# Shaping a nanobody against a RelE/ParE family toxin

The target was a RelE/ParE family toxin from a type II toxin-antitoxin system of Chloroflexota.

Target sequence: MAFRDDLRQAFDLISHRPSVGAAATNVALPDVRRVYLGRIRYFIYYRVKPDQVEILALWHGNRGQNPEL

Starting nanobody: QVQLVESGGGLVQAGGSLRLSCAASGRTSSISTMGWFRQAQGKEREFVATILVEIDFTYYTNSVKGRFTISRDDATNTVYLQMNSLKPEDTAIYYCAAPGDKDGLLLSITKRFNYWGQGTQVTVSS

Folding the sequences together gives this model.
């Protein structure tokens, strides 16, 4: 299914290139980035830690509110 | 209201396997995500694995990837954690968790999970 495949590919990309996302200044938690997946219309919010990338939330792009991170 | 009950913990030798179960009851139709967290003595509770219920999508912390598998039985509202190749550092209390009725798919942020089970002890001896 395209949704599941797109998520997996995005997680892999973020893990290898954590700077690929834009800084997410629309959330309270510091050091959060987000990537938009246009085909499935989801944002992936993540945070880069010294020894790992932490995927925080999946947020549908048509929602009127930002995630509470 | 949602109640979560874990089972399947115990004592196992390093390299062994255990299967944890988390049975959800109550108003389960609002559950979008179920996950496993663990807390070793003296440490903060940490994310282990999450499953997005409707699309059967799984996400794991790096240290368990390839060894642990989260799965769900739709008929019984039960989530499992199959733990293979266990190491002493996997020793912890394992908690099943679900976010409340907030929308969004919360994967790893413990403070946003509202429902927690009582925990089940997993001890891995060398």
């Amino acid at each position: 299914m395209a949704f599941r495949d797109d998520l997996r590919q995005a997680f892999d990309l973020i893990s290898h290139r954590p700077s690929v996302g834009a800084a997410a200044t629309n959330v309270a938690l510091p050091d959060v980035r987000r990537v938009y997946l246009g085909r499935i219309r989801y944002f992936i919010y993540y945070r880069v830690k010294p020894d790992q990338v932490e995927i925080l939330a999946l947020w549908h792009g048509n929602r009127g509110q930002n995630p509470e991170l | 209201q949602v109640q979560l009950v874990e089972s399947g913990g115990g004592l196992v030798q390093a390299g062994g396997s255990l299967r944890l179960s988390c049975a959800a009851s109550g108003r389960t139709s609002s559950i979008s995500t179920m996950g496993w967290f663990r807390q070793a003595q003296g440490k903060e509770r940490e994310f282990v694995a999450t499953i997005l219920v409707e699309i059967d999508f799984t996400y794991y912390t790096n240290s368990v990837k390839g060894r642990f598998t989260i799965s769900r039985d739709d008929a019984t509202n039960t989530v499992y954690l199959q733990m293979n190749s266990l190491k002493p550092e996997d020793t912890a209390i394992y908690y099943c968790a679900a976010p409340g009725d907030k929308d969004g798919l919360l994967l790893s942020i413990t403070k946003r999970f509202n429902y927690w089970g009582q925990g089940t002890q997993v001890t891995v001896s060398s």

The site comprised a helical face bearing target Phe3, Arg4, Leu7, Arg8 and Phe11, a neighbouring strand from Gln52 to Trp59, and the C-terminal tail. The nanobody's CDR2 loop lay against the helix, while CDR3 ran along the strand. Numbering is sequential along each chain, rather than by an antibody scheme, and residues are the binder's unless assigned to the target.

Every structure and outcome here came from computation, not from measurement. Each round mutated the template, the best design so far, and was compared with it.

## Round 1

Phe57 was changed to Ile and Leu107 to Ala. Phe57 had rested on target Arg4, Leu7, Arg8 and Phe11, and Leu107 on target Phe11, Ile55 and Leu58. The variant ranked lower and could not be placed reliably. Shrinking both side chains probably left the hydrophobic patch around target Phe11 poorly covered.

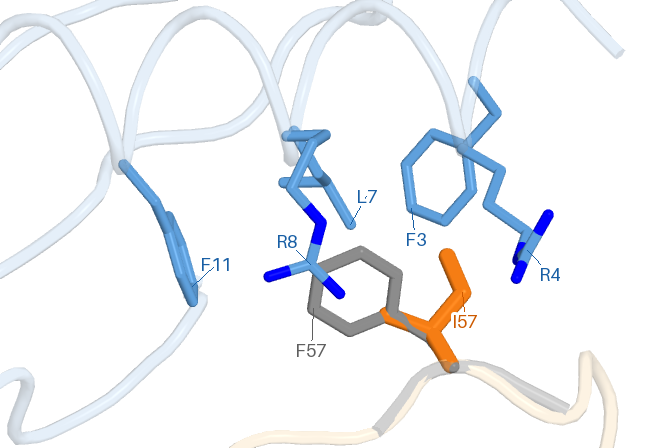
Phe57 to Ile, overlaid on the template's pose by target Arg4, Leu7, Arg8 and Phe11, with the old side chain gray, the new orange and target residues blue. Each close-up shows one of several predicted models, with close polar atoms joined by dashes; the discussion ignores those that don't recur across predictions.

## Round 2

Leu52, which grazed target Leu58, became Pro. Tyr59, which lay on target Phe11 and Ile55 and hydrogen-bonded to the latter's backbone, became Phe. The rank was essentially unchanged, so the template stayed. Pro52 made no lasting contact. Phe59 lost the bond but kept the packing, suggesting that the hydroxyl was dispensable in this setting.

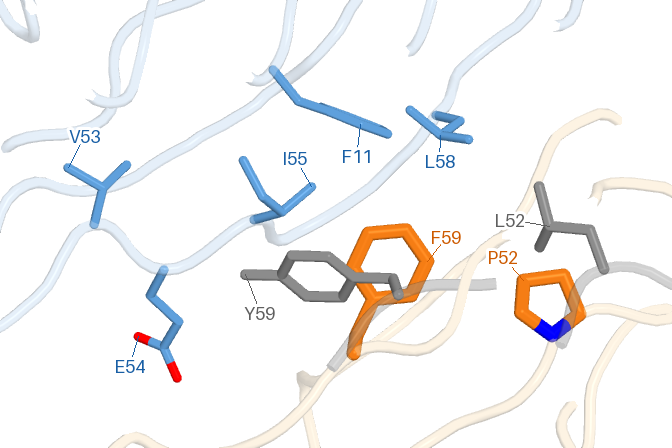
Tyr59 to Phe and Leu52 to Pro, with target Phe11, Ile55 and Leu58.

## Round 3

Leu105 to Val was paired with Ser108 to Phe. Leu105 had met target Leu58 through both side chain and backbone, and Ser108 had hydrogen-bonded to the backbone of target Ile55. This pair ranked lower, with no dependable pose. Phe cannot replace a hydroxyl's bond and may have crowded the strand, though the shorter Val could also have been responsible.

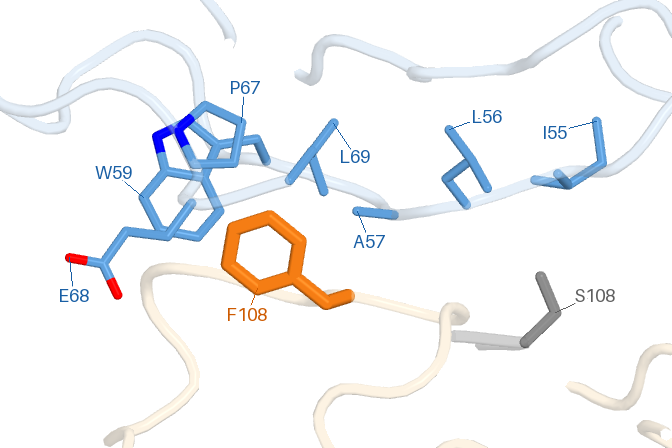
Ser108 to Phe, overlaid on the template's pose by target Ile55, Leu56 and Ala57.

## Round 4

Asp56, at the fringe of target Arg4, became Tyr, and Leu107, on target Phe11, Ile55 and Leu58, became Ile. The design ranked level with the template and was not adopted. Tyr56 remained peripheral. Ile107 kept the backbone bond to target Leu56 and traded target Phe11 for Leu56 and Ala57, so a similarly sized aliphatic residue appeared acceptable.

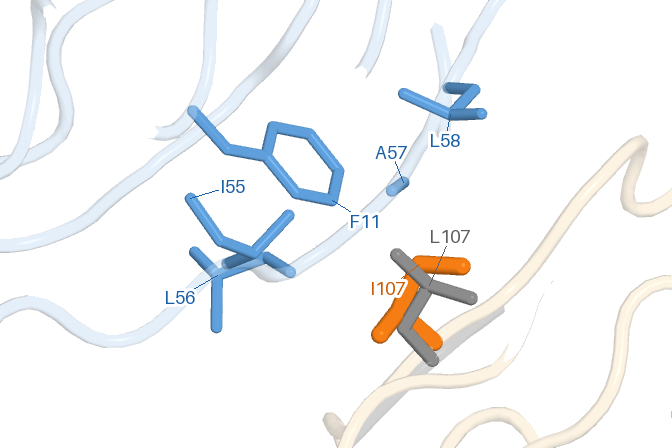
Leu107 to Ile, with target Phe11 and Ile55 to Leu58.

## Round 5

Three residues touching target Phe11 were mutated: Phe57 to Trp, Tyr59 to Phe and Leu107 to Arg. The result ranked lower, and its placement was uncertain. Phe59 had been tolerated earlier, so the larger ring at 57 or the charge at 107 was the likelier cause.

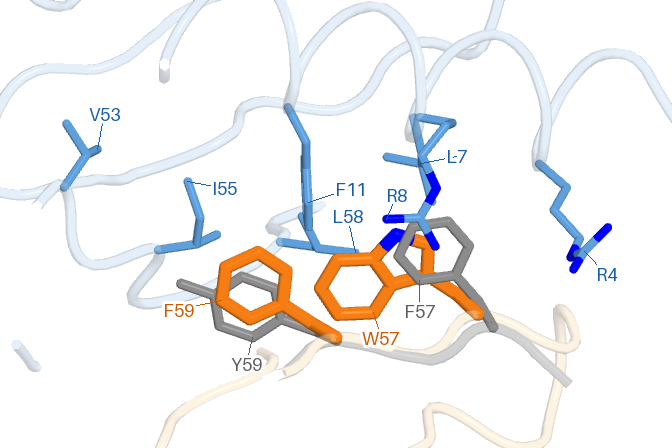
Phe57 to Trp and Tyr59 to Phe, overlaid on the template's pose by target Arg8, Phe11 and Ile55.

## Round 6

The mutations were Leu52 to Lys, Leu105 to Val and Lys111 to Val. Leu105 had packed against target Leu58, whereas Leu52 only brushed that residue and Lys111 brushed target Leu69. The variant ranked lower and found no reliable pose. Val105 was shared with round 3, hinting that a short, branched residue fitted poorly there.

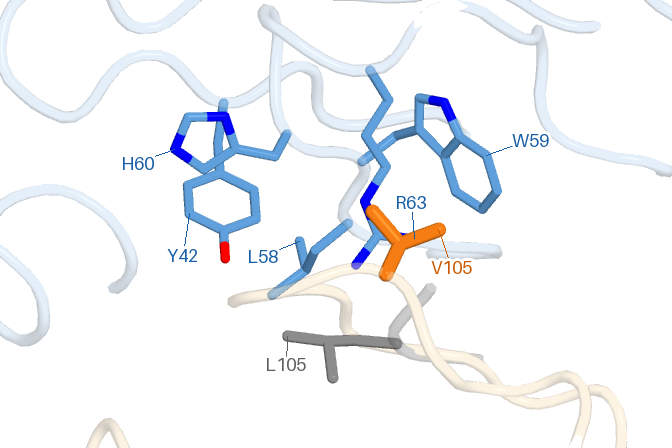
Leu105 to Val, overlaid on the template's pose by target Tyr42, Leu58 and Trp59.

## Round 7

Tyr59 became Trp and Leu107 became Arg; both had covered target Phe11 and Ile55. The design ranked below the template, without a trustworthy pose. Burying arginine among nonpolar groups is costly, and the bulky indole may have added strain.

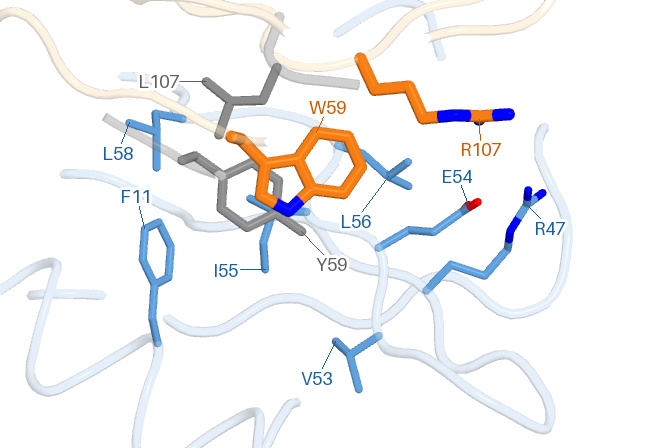
Tyr59 to Trp and Leu107 to Arg, with target Phe11, Ile55 and Leu58.

## Round 8

Asp103 to Ser, Gly104 to Thr and Leu107 to Arg came together. Asp103 had formed a salt bridge with target Arg63, Gly104 had skimmed target Leu58, and Leu107 had packed against it. The combination ranked lower, its pose unresolved. Arg107 again came under suspicion, although it was never tested alone.

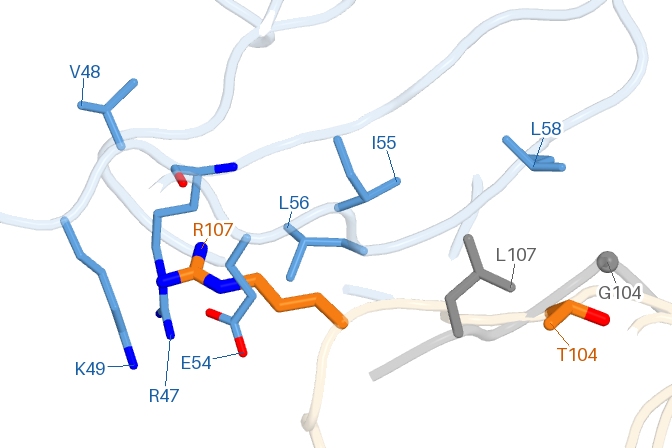
Leu107 to Arg and Gly104 to Thr, overlaid on the template's pose by target Ile55, Leu56 and Leu58.

## Round 9

Phe57, on the target helix, became Glu. Lys102, close to target Glu68, became Phe, and Asp103, paired with target Arg63, became Gln. The rank hardly moved, and the template was retained. Glu57 formed salt bridges with target Arg4 and Arg8, Phe102 packed on target Ala57, Trp59 and Leu69, and Gln103 leaned on target Trp59. These gains plausibly offset the lost ring and the lost bridge to target Arg63.

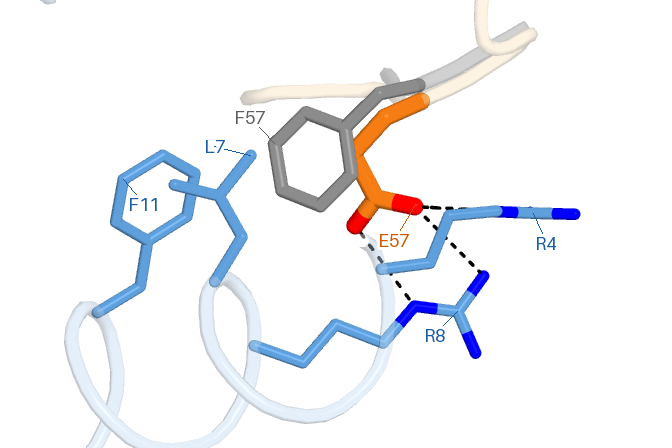
Phe57 to Glu, with target Arg4, Leu7, Arg8 and Phe11.

## Round 10

Ile55, touching target Phe3, and Ile109, touching target Leu56, each became Phe. The variant ranked about the same and was set aside. Its pose shifted: Phe55 added target Tyr42 and Leu58, and Phe109 lay on target Phe11 and Ile55. Tyr59 and Ser108 lost their bonds to the backbone of target Ile55, so one set of contacts seemed merely to replace another.

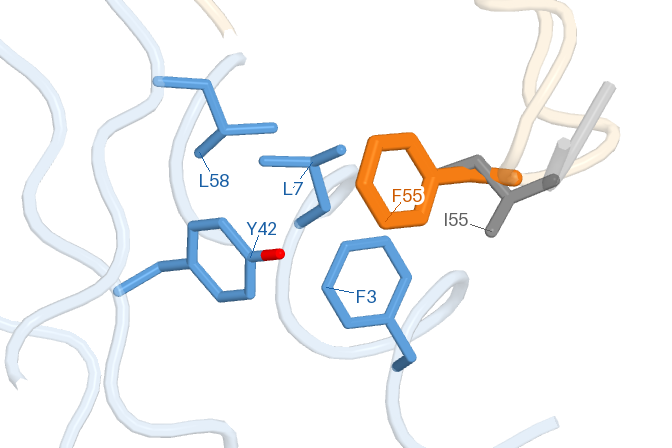
Ile55 to Phe, with target Phe3, Leu7, Tyr42 and Leu58.

## Round 11

Thr33, which had no consistent target contact, became Ser, and Arg112, salt-bridged to target Glu68, became Leu. This design ranked far higher and became the template, carrying both mutations forward.

Ser33 made no steady contact, and Leu112 only grazed target Glu68 and Leu69. However, Ser108 gained packing on target Glu54 and a backbone bond to target Leu56, while Lys111 bonded to the backbone of target Glu68. CDR3 may have settled better along the strand, but neither mutation's own contacts explained the gain.

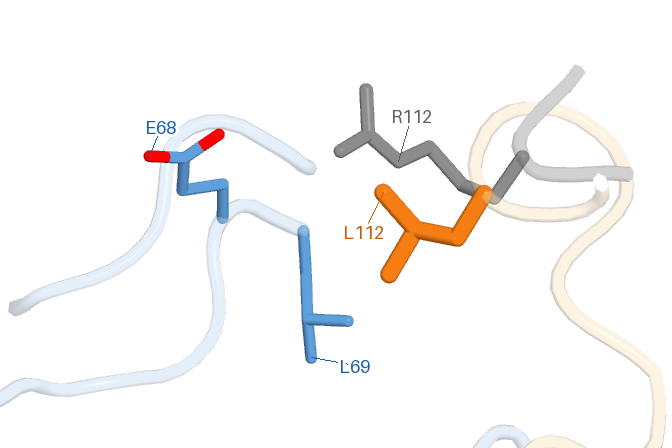
Arg112 to Leu, with target Glu68 and Leu69.

## Round 12

Tyr59, on target Phe11 and Ile55, was changed to Trp, and Asp103, against target Arg63, to Tyr. The pair ranked far lower and lacked a credible pose. Together with round 7, this suggested limited room at 59, though Tyr103 may have contributed.

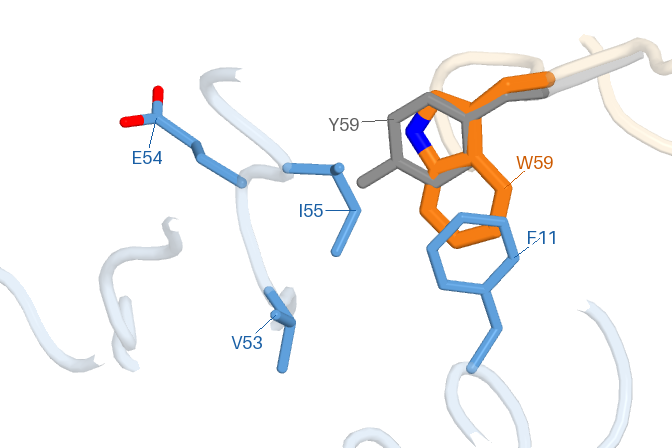
Tyr59 to Trp, with target Phe11, Val53, Glu54 and Ile55.

## Round 13

Phe57 became Asn and Ser108 became Pro. The former had covered the target helix, and the latter had made backbone bonds with target Ile55 and Leu56. The design fell far lower in rank, with no settled placement. Proline lacks an amide hydrogen and probably disrupted strand pairing, while Asn offered neither Phe's surface nor Glu's charge.

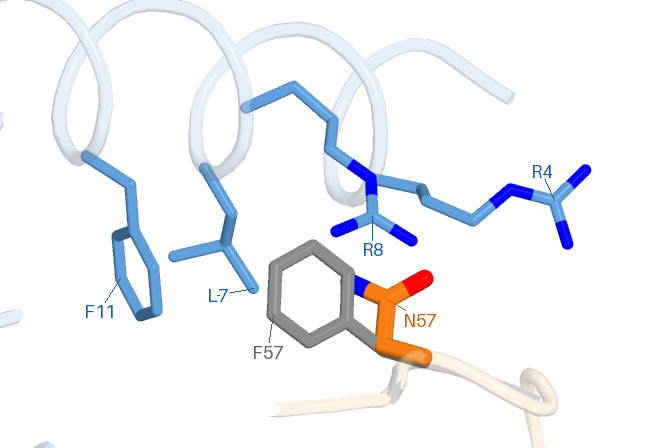
Phe57 to Asn, overlaid on the template's pose by target Arg4, Leu7, Arg8 and Phe11.

## Round 14

The two rings against target Phe11 were mutated, Phe57 to His and Tyr59 to Leu. The variant ranked far lower and could not be positioned with confidence. A smaller, polar ring and an aliphatic chain presumably covered the patch less well.

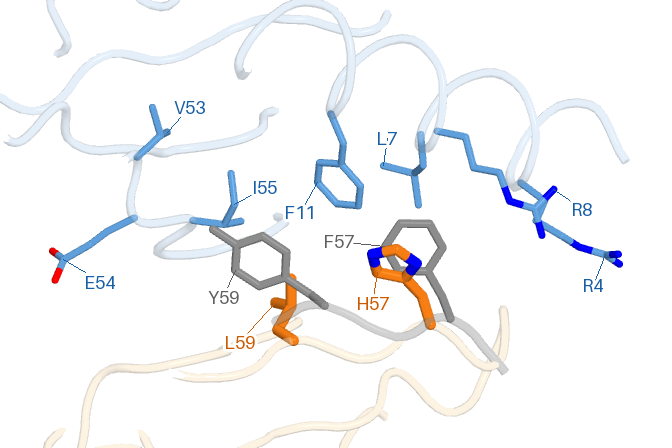
Phe57 to His and Tyr59 to Leu, with target Arg8, Phe11 and Ile55.

## Round 15

Asp56 became Leu, Leu105 became Thr and Leu107 became Lys. Asp56 had lightly touched target Arg4, while both leucines had packed on target Leu58. A far lower rank followed, with no reliable pose. Thr shares Val's branching and Lys shares Arg's charge, so both echoed earlier suspects.

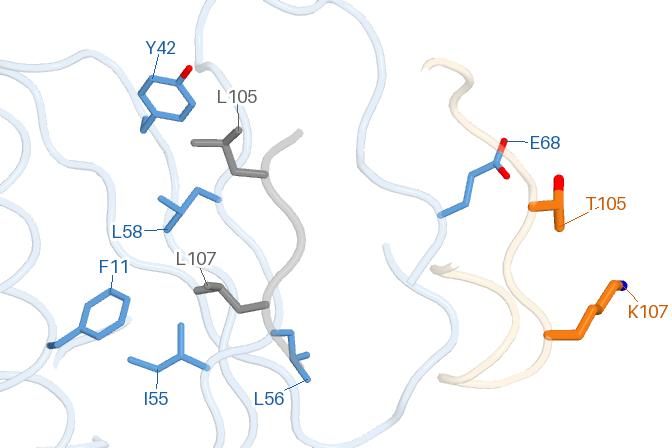
Leu107 to Lys and Leu105 to Thr, overlaid on the template's pose by target Phe11, Tyr42 and Leu58.

## Round 16

Leu105, on target Leu58, became Glu, and Ile109, on target Leu56 and Leu69, became Phe. The design ranked lower. Glu105 kept its backbone bond and packed on target Tyr42 and Leu58, and Phe109 reached target Leu29. Yet both 107 and 109 lost their backbone bonds to target Leu56, suggesting that extra packing did not repay disturbed strand pairing.

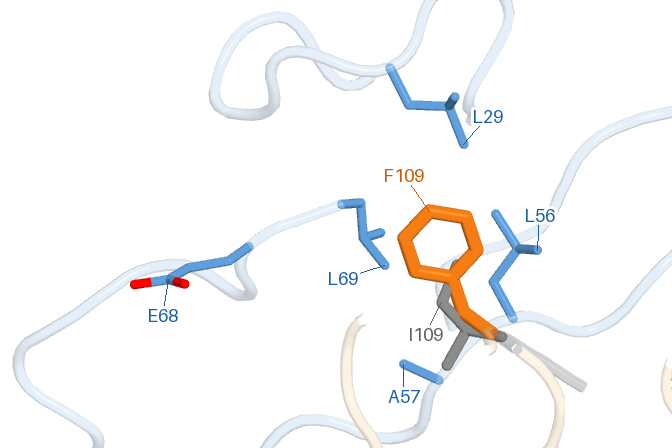
Ile109 to Phe, with target Leu29, Leu56 and Leu69.

## Round 17

Ile55, on target Met1 and Phe3, and Tyr59, on target Phe11 and Ile55, both became Phe. This variant ranked far lower. Phe55 retained only target Phe3, Phe59 lacked the hydroxyl's bond, and Leu107 lost target Phe11. Each mutation had been tolerated with other partners in the earlier template, so their cost apparently depended on context.

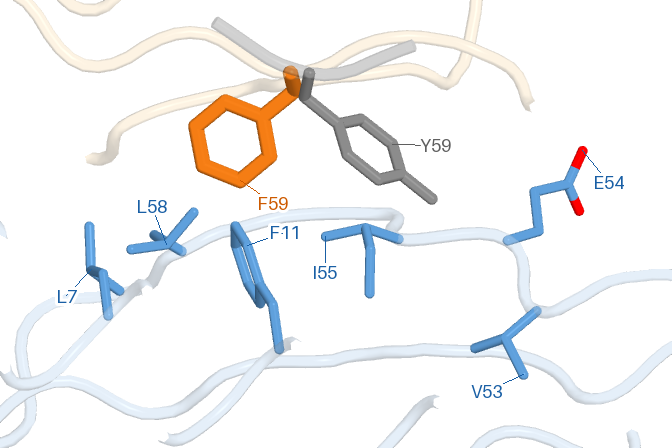
Tyr59 to Phe, with target Phe11, Val53 and Ile55.

## Round 18

Asp101 became Ser, Leu106 became Ile and Ile109 became Gly. Asp101 had no stable contact, Leu106 had skirted target Leu56, Ala57 and Trp59, and Ile109 had packed on target Leu56 and Leu69. The design ranked higher, and all three mutations entered the template.

Ser101 remained without a partner, Ile106 packed on target Trp59, and Gly109 kept the backbone bond to target Leu56. Framework Phe47 and Asn62 gained target Glu54 and Gln52, respectively, and Leu105 reached target Phe3, although Leu107 lost target Leu58 and Lys111 its bonds to the tail. Less bulk at 109 may have let the nanobody sit closer, but no mutation was isolated.

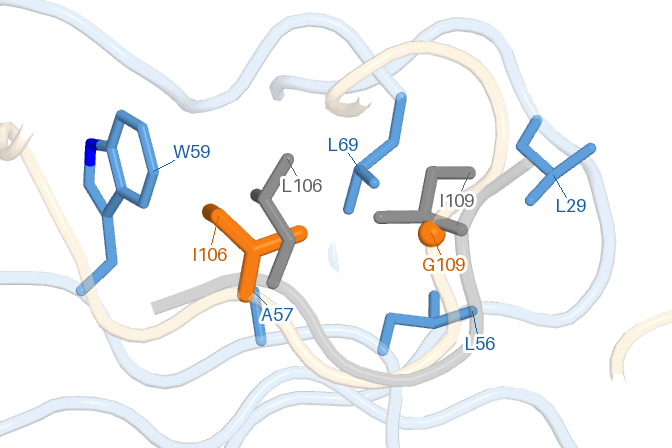
Ile109 to Gly and Leu106 to Ile, with target Leu56, Trp59 and Leu69.

## Round 19

Leu52 became Thr, Asp56 became Leu and Gly109 became Asp. Leu52 had no regular contact, Asp56 bordered target Arg4, and Gly109 was backbone-bonded to target Leu56. The variant ranked far lower. Thr52 and Leu56 stayed peripheral. Asp109 formed a salt bridge with target Arg47 but lay near target Glu54 and lost the backbone bond, while Asn62 lost target Gln52. Repulsion and weakened pairing probably outweighed the bridge.

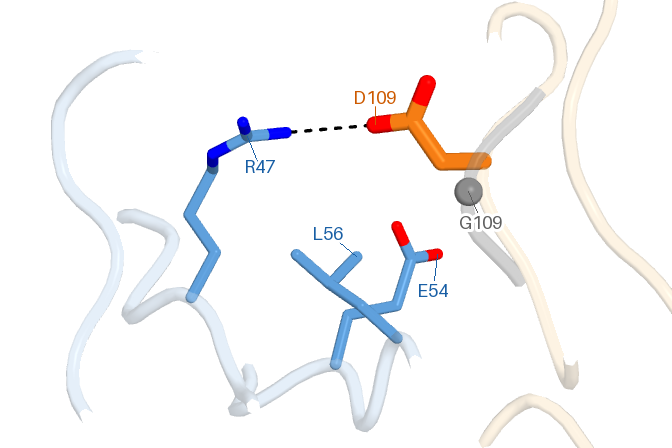
Gly109 to Asp, with the old binder overlaid on the new pose by target Arg47, Glu54 and Leu56.

## What the target favored

The best design came from round 18 and ranked far higher than the start, with a confidently predicted interface. It carried Thr33 to Ser, Asp101 to Ser, Leu106 to Ile, Ile109 to Gly and Arg112 to Leu.

Final sequence: QVQLVESGGGLVQAGGSLRLSCAASGRTSSISSMGWFRQAQGKEREFVATILVEIDFTYYTNSVKGRFTISRDDATNTVYLQMNSLKPEDTAIYYCAAPGSKDGLILSGTKLFNYWGQGTQVTVSS

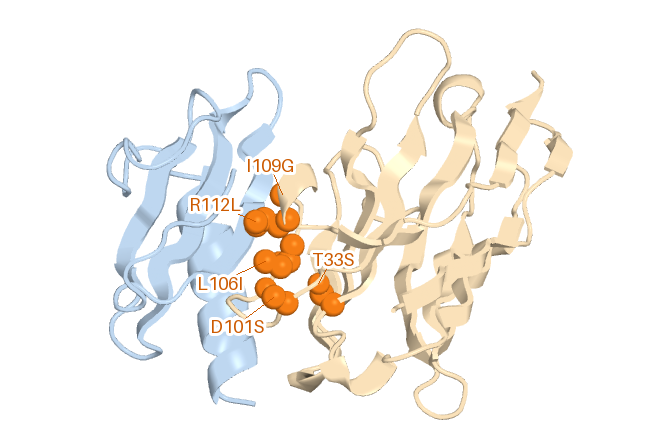
The final complex, with the target pale blue, the binder pale orange and side chains differing from the start as orange spheres.

The predictions favored a CDR3 paired with the target strand, through the backbones of Leu105, Leu107, Ser108 and Gly109. Small residues suited 108 and 109, Leu suited 105, and Leu or Ile suited 107. Nonpolar Ile106 and Leu112 covered target Trp59, with Leu112 also meeting the tail, while framework Phe47, Thr61 and Asn62 held target Glu54 and Gln52. In CDR2, the predictions favored Ile55 against target Phe3, and Phe57 and Tyr59 around target Phe11. Glu57, paired with the helix's arginines, was a tolerated alternative alongside other changes.

Since mutations were always combined, the warnings are inferences. The predictions disfavored designs with Trp at 57 or 59, Val or Thr at 105, positive charge at 107, Phe or Pro at 108, or Asp at 109. Overall, they favored backbone pairing and well-fitted hydrophobic packing over added bulk or salt bridges.